The target is a bacterial protein-tyrosine-phosphatase: MTAPIVLTVCLGNICRSPTAEAALREAADEAGLDIEVRSGGTGSWHVGNPPDRRMRQAAGAEDLQLTGTAEQVDAAALRAADLVLAMDRSNLRDLQRLAAAADVTTPIRLFREFDPRAGDDLDVPDPYDGGPDGFVEVVDIARRTAREVVTKLASGELPGNLDGAGSDDDDGAGDLDETGGDTA

We start from this 64-residue minibinder: QLTLADMDRIVRDPERRRAAFDRLVAEGKLPAEVAENADEDPMSFDRLYEALRREAEEEARRRR

This is the structural model for those sequences.
């Protein structure tokens, strides 16, 4: 039995998904939940770079440390994850196309579905558009949302195993165990 | 139509990237300051990619 793997994904993997990753790791540690958290980007142009300096500064001011370097998500990363959390709807669509092309069935959800203060817009806003406060807003959303995600992982509600509690065996013949074959 | 890999290649290639910035700005699909800041702000490439992606999605909708 290995710890579930949760993968957060945005476009560049230098702002939103590293912050969500750190927030999930923080929340899991606080809850005593054994999970592995990773992050990645749908694009490649930041691969090898640390999180954006402004993002690190805003997170660090709240005692949230962003570490690691940007990676691009591929089909293998999706397949290895037990739950994928997209930062926005564009990320979600790109991930769904990648997963479909590779026959990967890992659940892919919007991260902000689990934000108790989200309105109708479930995108984590891109901090570039938010002016001086945009990076702070990402930290606030990420922490608030990560706590709810961890709560649902601990309860078993996530990753969301719909109707699979009995098994993936949908073989009705097994229930009709008629090997003797000669009754009425 | 343009795939993720196609758009990724445009953003990574300096000549294709510059041409895409210039065209999208001229067409009003990307603010000029995003292209002007590309050397100083790593997020400018992300904005370029998103603009290309929106354009490709709009085109796909119109053709179908």
């Amino acid at each position: 039995m290995t710890a579930p793997i949760v993968l957060t994904v945005c476009l560049g993997n230098i702002c939103r998904s590293p912050t969500a990753e750190a927030a999930l790791r923080e929340a899991a540690d606080e809850a005593g939940l054994d999970i592995e958290v990773r992050s990645g980007g749908t694009g490649s142009w930041h691969v090898g770079n640390p999180p954006d300096r402004r993002m690190r500064q805003a997170a660090g001011a709240e005692d949230l440390q962003l570490t690691g370097t940007a990676e691009q998500v591929d089909a293998a990363a999706l397949r290895a994850a037990d739950l994928v959390l997209a930062m926005d709807r564009s990320n979600l669509r790109d991930l769904q196309r990648l997963a479909a092309a590779a026959d990967v069935t890992t659940p892919i959800r919007l991260f902000r579905e689990f934000d108790p203060r989200a309105g109708d817009d479930l995108d984590v806003p891109d901090p570039y558009d938010g002016g001086p406060d945009g990076f702070v807003e990402v930290v606030d959303i990420a922490r608030r949302t990560a706590r709810e995600v961890v709560t649902k992982l601990a309860s078993g509600e996530l990753p969301g195993n719909l109707d699979g509690a009995g098994s993936d065996d949908d073989d009705g013949a097994g229930d009709l165990d008629e090997t003797g074959g000669d009754t009425a | 139509q343009l795939t993720l890999a196609d758009m990724d290649r445009i953003v990574r290639d300096p000549e294709r990237r510059r041409a895409a910035f210039d065209r999208l700005v001229a067409e009003g699909k990307l603010p000029a300051e995003v292209a002007e800041n590309a050397d100083e702000d790593p997020m400018s490439f992300d904005r370029l990619y998103e603009a290309l992606r929106r354009e490709a999605e709009e085109e796909a909708r119109r053709r179908r």

On the target, the site includes loops bearing L11, I14, C15, S44, W45 and H46, an acidic and aromatic stretch from D126 to D129, and the charged helical residues R54, R93 and D94. The binder meets it mainly with its first and fourth helices. Every structure and outcome here is a model prediction, and experiments might say otherwise. Each variant is built on, and compared with, the best design so far, which we call the template.

## Variant 1: position 47

We begin with R47→K in the binder's fourth helix, and predicted affinity increases. The arginine lies against target Y128 and forms a salt bridge with D126. Lysine keeps both contacts and also pairs with target D129, so it probably fits this acidic patch better. Binder R53 loses a hydrogen bond to target S90, but K47 enters the template.

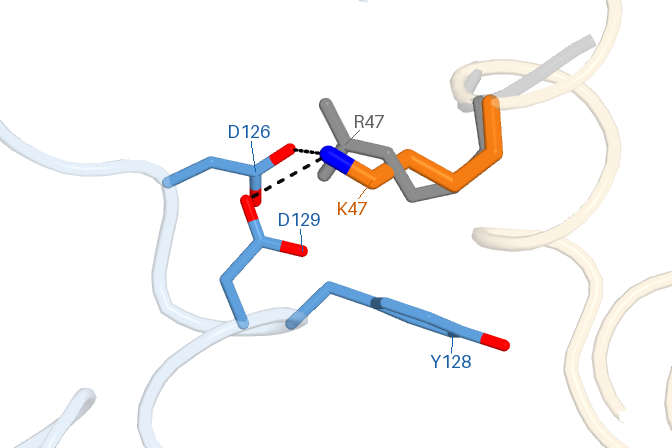
R47→K beside target D126, Y128 and D129, with the old side chain gray, the new one orange and the target's residues blue. Only one of the repeated predictions is pictured each time, with dashes for its possible hydrogen bonds; the text goes by what most predictions agree on, which may be fewer bonds.

## Variant 2: charge at position 47

With K47→E, the modelled interface deteriorates. Glutamate still rests on target Y128, but the salt bridges to D126 and D129 give way to like charges at close range. Repulsion in place of attraction is the likely cost.

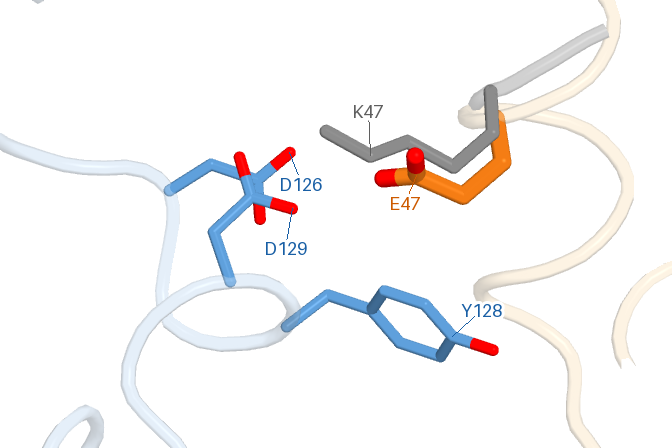
K47→E with target D126, Y128 and D129.

## Variant 3: position 50

E50→F comes out far behind in the prediction. You might expect a gain, since phenylalanine keeps the contact with target L11 and removes a negative charge near D126. Elsewhere, though, binder R12 loses its hydrogen bond to target S44, and binder R53 leaves target S90. Perhaps the ring disturbs how the binder sits; the local contacts do not explain it.

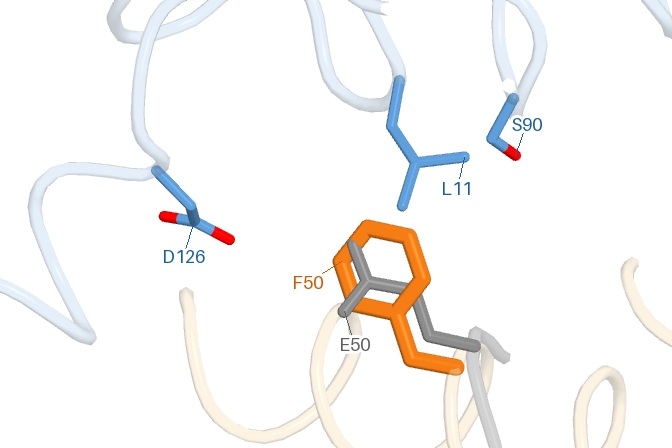
E50→F with target L11, S90 and D126.

## Variant 4: position 8

In the first helix, D8→S reduces predicted binding. The aspartate hydrogen-bonds to target S44, including its backbone, and to Q72, while leaning on W45. Serine only grazes W45 and makes none of those bonds, presumably because it is too short.

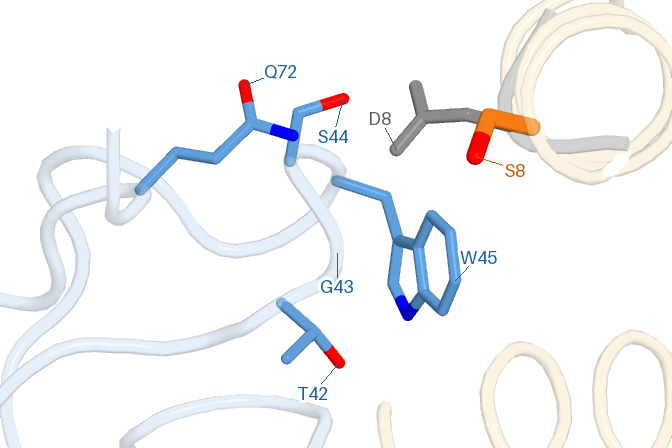
D8→S with target S44, W45 and Q72.

## Variant 5: positions 42, 47, 50 and 53

The combination P42→W, K47→M, E50→Y and R53→L is far inferior by the score. There are new contacts: binder W42 meets target W45, where proline met H46, and binder Y50 hydrogen-bonds to target R16 and D88. But methionine and leucine give up the salt bridges to target D126, D129 and D94, and the first helix loses hydrogen bonds. These losses may outweigh the gains, though we cannot blame any single mutation.

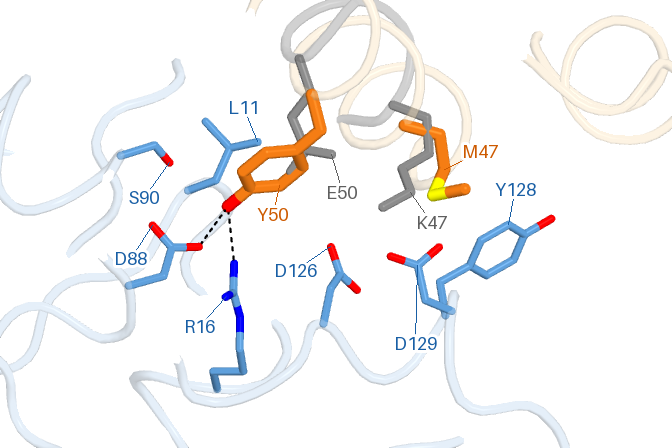
E50→Y and K47→M with target L11, R16, D88, D126, Y128 and D129.

## Variant 6: positions 11, 45, 47 and 49

Now take V11→W, F45→V, K47→I and Y49→W: predicted affinity decreases sharply. Binder positions 11 and 45 still touch target W45, but the new W49 keeps only target L11, and I47 cannot form salt bridges. Binder D8 and R12 also lose hydrogen bonds to target S44. Added hydrophobic contact seems a poor substitute for these polar pairs.

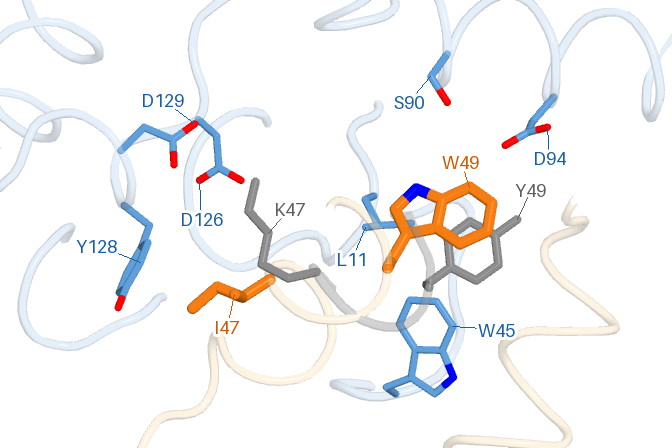
Y49→W and K47→I with target L11, W45, D126, Y128 and D129.

## Variant 7: positions 11, 12, 46 and 50

V11→Y, R12→M, D46→S and E50→D together greatly reduce predicted binding. The model cannot place this binder reliably, so we have no new contacts to read. In the template, binder D46 hydrogen-bonds to target W45 and H46, and binder R12 to target S44. Disturbing both is a plausible cause, but the mutations cannot be separated.

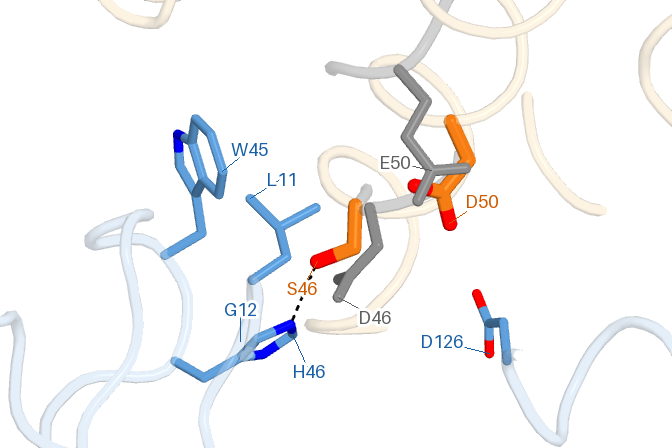
D46→S and E50→D with target L11, W45, H46 and D126.

## Variant 8: position 44

The binder's own S44→G comes out ahead in the prediction. Serine and glycine alike only brush target Y128, and binder E50 loses contact with target L11, so the contacts offer no explanation. G44 joins K47 in the template.

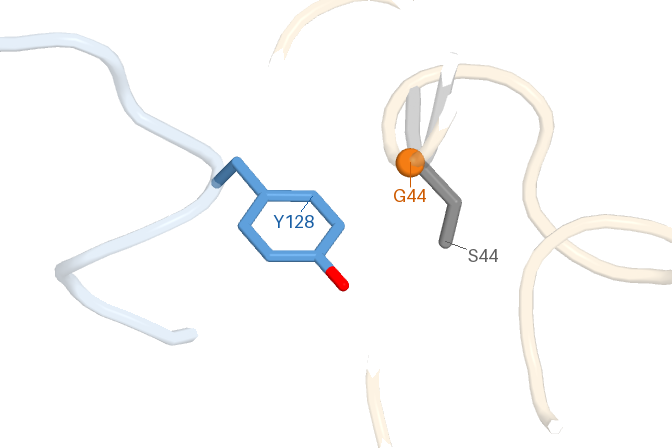
Binder S44→G near target Y128.

## Variant 9: position 3

After T3→S, predicted binding is essentially unchanged. Neither side chain in this binder loop makes lasting contact with the target. Binder E50 regains target L11 without evident benefit, and we keep T3.

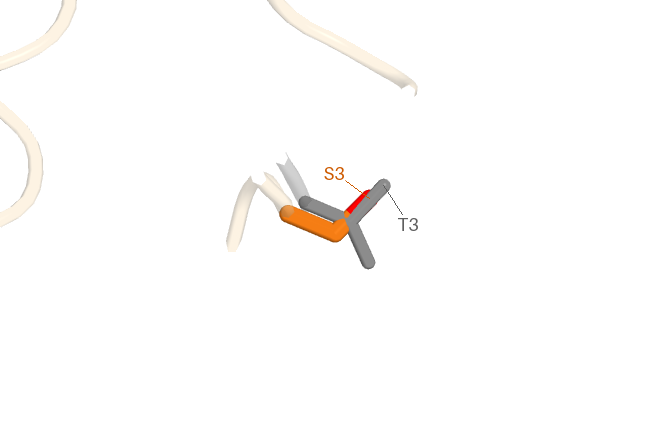
T3→S, with no target residue near enough to draw.

## Variant 10: positions 8, 43, 45 and 57

The modelled interface deteriorates with D8→S, M43→Y, F45→M and E57→D. Binder Y43 keeps methionine's contacts with target C15 and Y128, reaches I14 and hydrogen-bonds to D126. Binder M45 stays on target W45, and binder D57 gains a salt bridge to target R93. Yet serine again forfeits the hydrogen bonds of D8. That mutation was unfavorable alone and may be enough to account for this result.

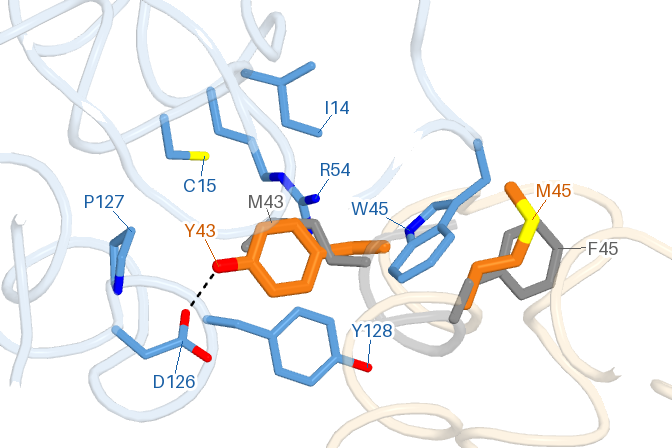
M43→Y and F45→M with target I14, C15, W45, D126 and Y128.

## Variant 11: position 21

F21→M, in the second helix, finishes about level in the prediction. Neither residue engages the target steadily, and the binder appears to accept either. The template stays as it is.

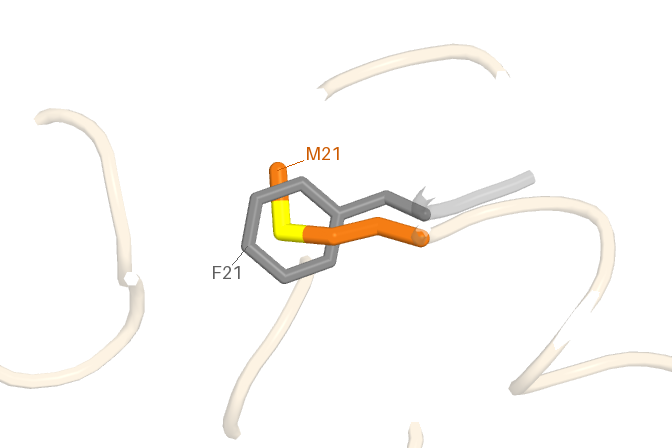
F21→M, with no target residue close enough to show.

## Variant 12: position 45

Predicted affinity hardly moves with F45→L. Leucine sits against target W45 as phenylalanine does, suggesting that this hydrophobic contact needs no aromatic ring. We retain F45.

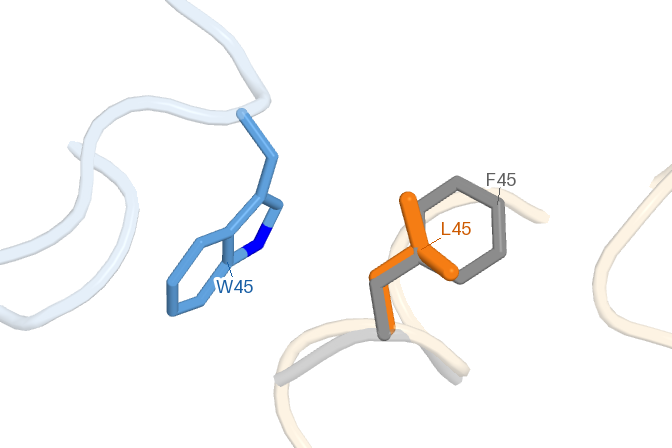
Binder F45→L against target W45.

## Variant 13: position 11

V11→R is markedly inferior by the score. Arginine still touches target W45, but the binder shifts, and its D8 loses both the hydrogen bonds to target S44 and the contact with W45. A long, charged side chain probably cannot fit where the compact valine does without displacing its neighbors.

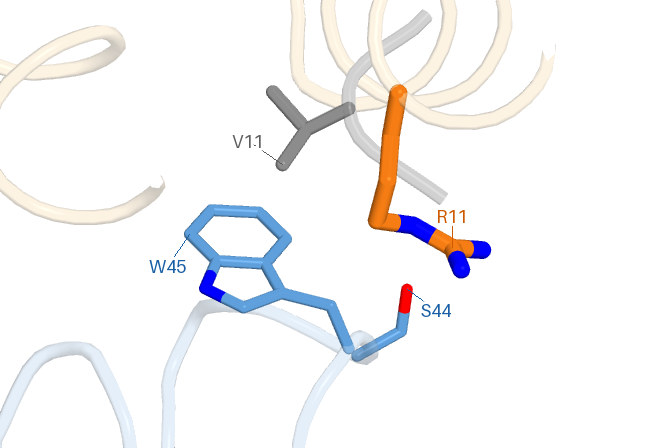
V11→R with target S44 and W45.

## Variant 14: positions 4, 7, 16 and 40

With L4→P, M7→I, R16→L and E40→K, the modelled interface improves. Leucine at binder position 4 rests on target D94, whereas proline only skims D94 and R97; the other positions have no stable target contact before or after. Binder E50 regains target L11, while binder D8 and R53 let go of target Q72 and S90, respectively. The contacts do not explain the gain or single out a mutation, and all four pass into the template.

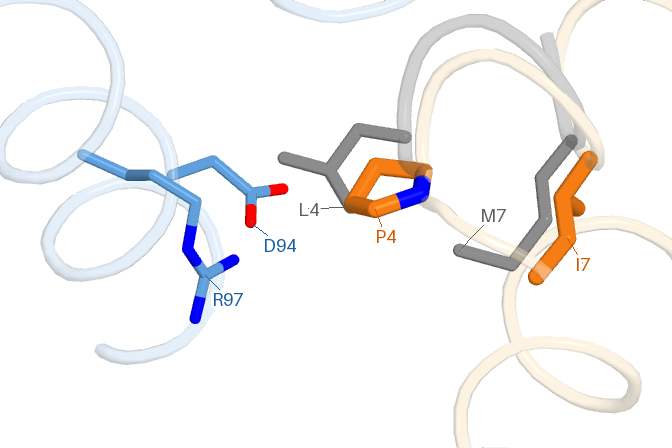
L4→P and M7→I with target D94 and R97.

## Variant 15: position 53

R53→H decreases predicted affinity. Arginine forms a salt bridge with target D94, despite the positive R97 nearby. Histidine, shorter and mostly neutral, offers a hydrogen bond instead. Binder Y49 also gains a hydrogen bond to D94, but apparently this does not replace the charge pair.

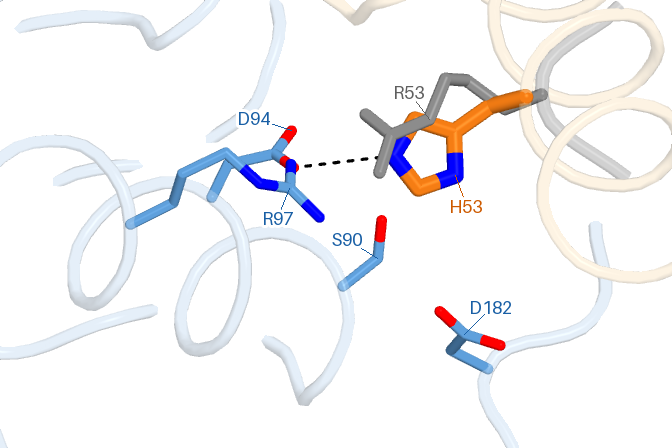
R53→H with target S90, D94 and R97.

## Variant 16: positions 8, 12, 42 and 43

D8→Y, R12→L, P42→N and M43→V fall far behind in the prediction, and no dependable binding arrangement emerges. The mutations remove the binder side chains that hydrogen-bond to target S44, and shorten the one resting on target C15 and Y128. Any of them could contribute.

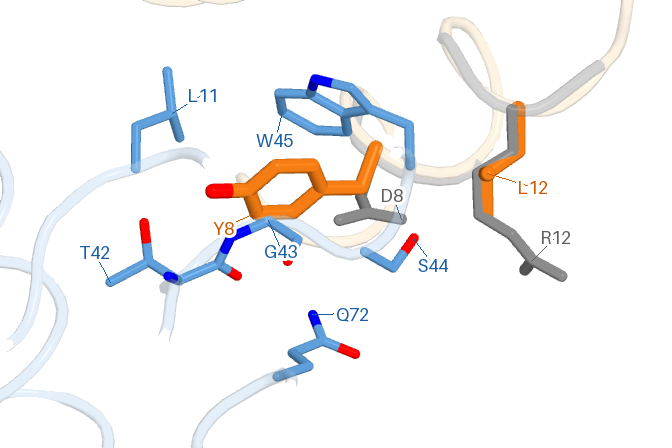
D8→Y and R12→L, with the variant laid onto the template's pose, beside target S44, W45 and Q72.

## The design and its target

The best design overall is variant 14, carrying L4→P, M7→I, R16→L, E40→K, S44→G and R47→K. Its modelled interface is confident, and its predicted binding is greatly improved over the start.

Here is its sequence: QLTPADIDRIVRDPELRRAAFDRLVAEGKLPAEVAENADKDPMGFDKLYEALRREAEEEARRRR

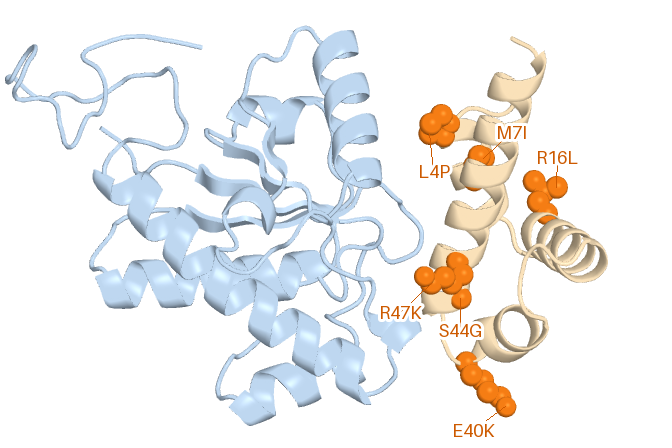
The whole final complex, with the target pale blue, the binder pale orange and the side chains that differ from the start as orange spheres.

So what does this target want? The predictions favor a binder that surrounds target W45 with hydrophobic contact and well-placed hydrogen bonds. That means a compact valine at binder position 11, phenylalanine or leucine at 45, and aspartate at 8 to hold target S44. Binder R12, D46 and Y49 add to this patch, and binder M43 covers target C15 and Y128, though these were changed only in combinations. Binder D41, never varied, pairs with target R54.

The predictions also favor positive charge facing the target's aspartates: lysine at binder position 47 for D126 and D129, and arginine at 53 for D94. They prefer glycine to serine at binder position 44, for unclear reasons. They disfavor an acid at 47, histidine at 53, serine at 8, arginine at 11 and phenylalanine in place of glutamate at 50, and more broadly the trading of salt bridges and hydrogen bonds for hydrophobic bulk.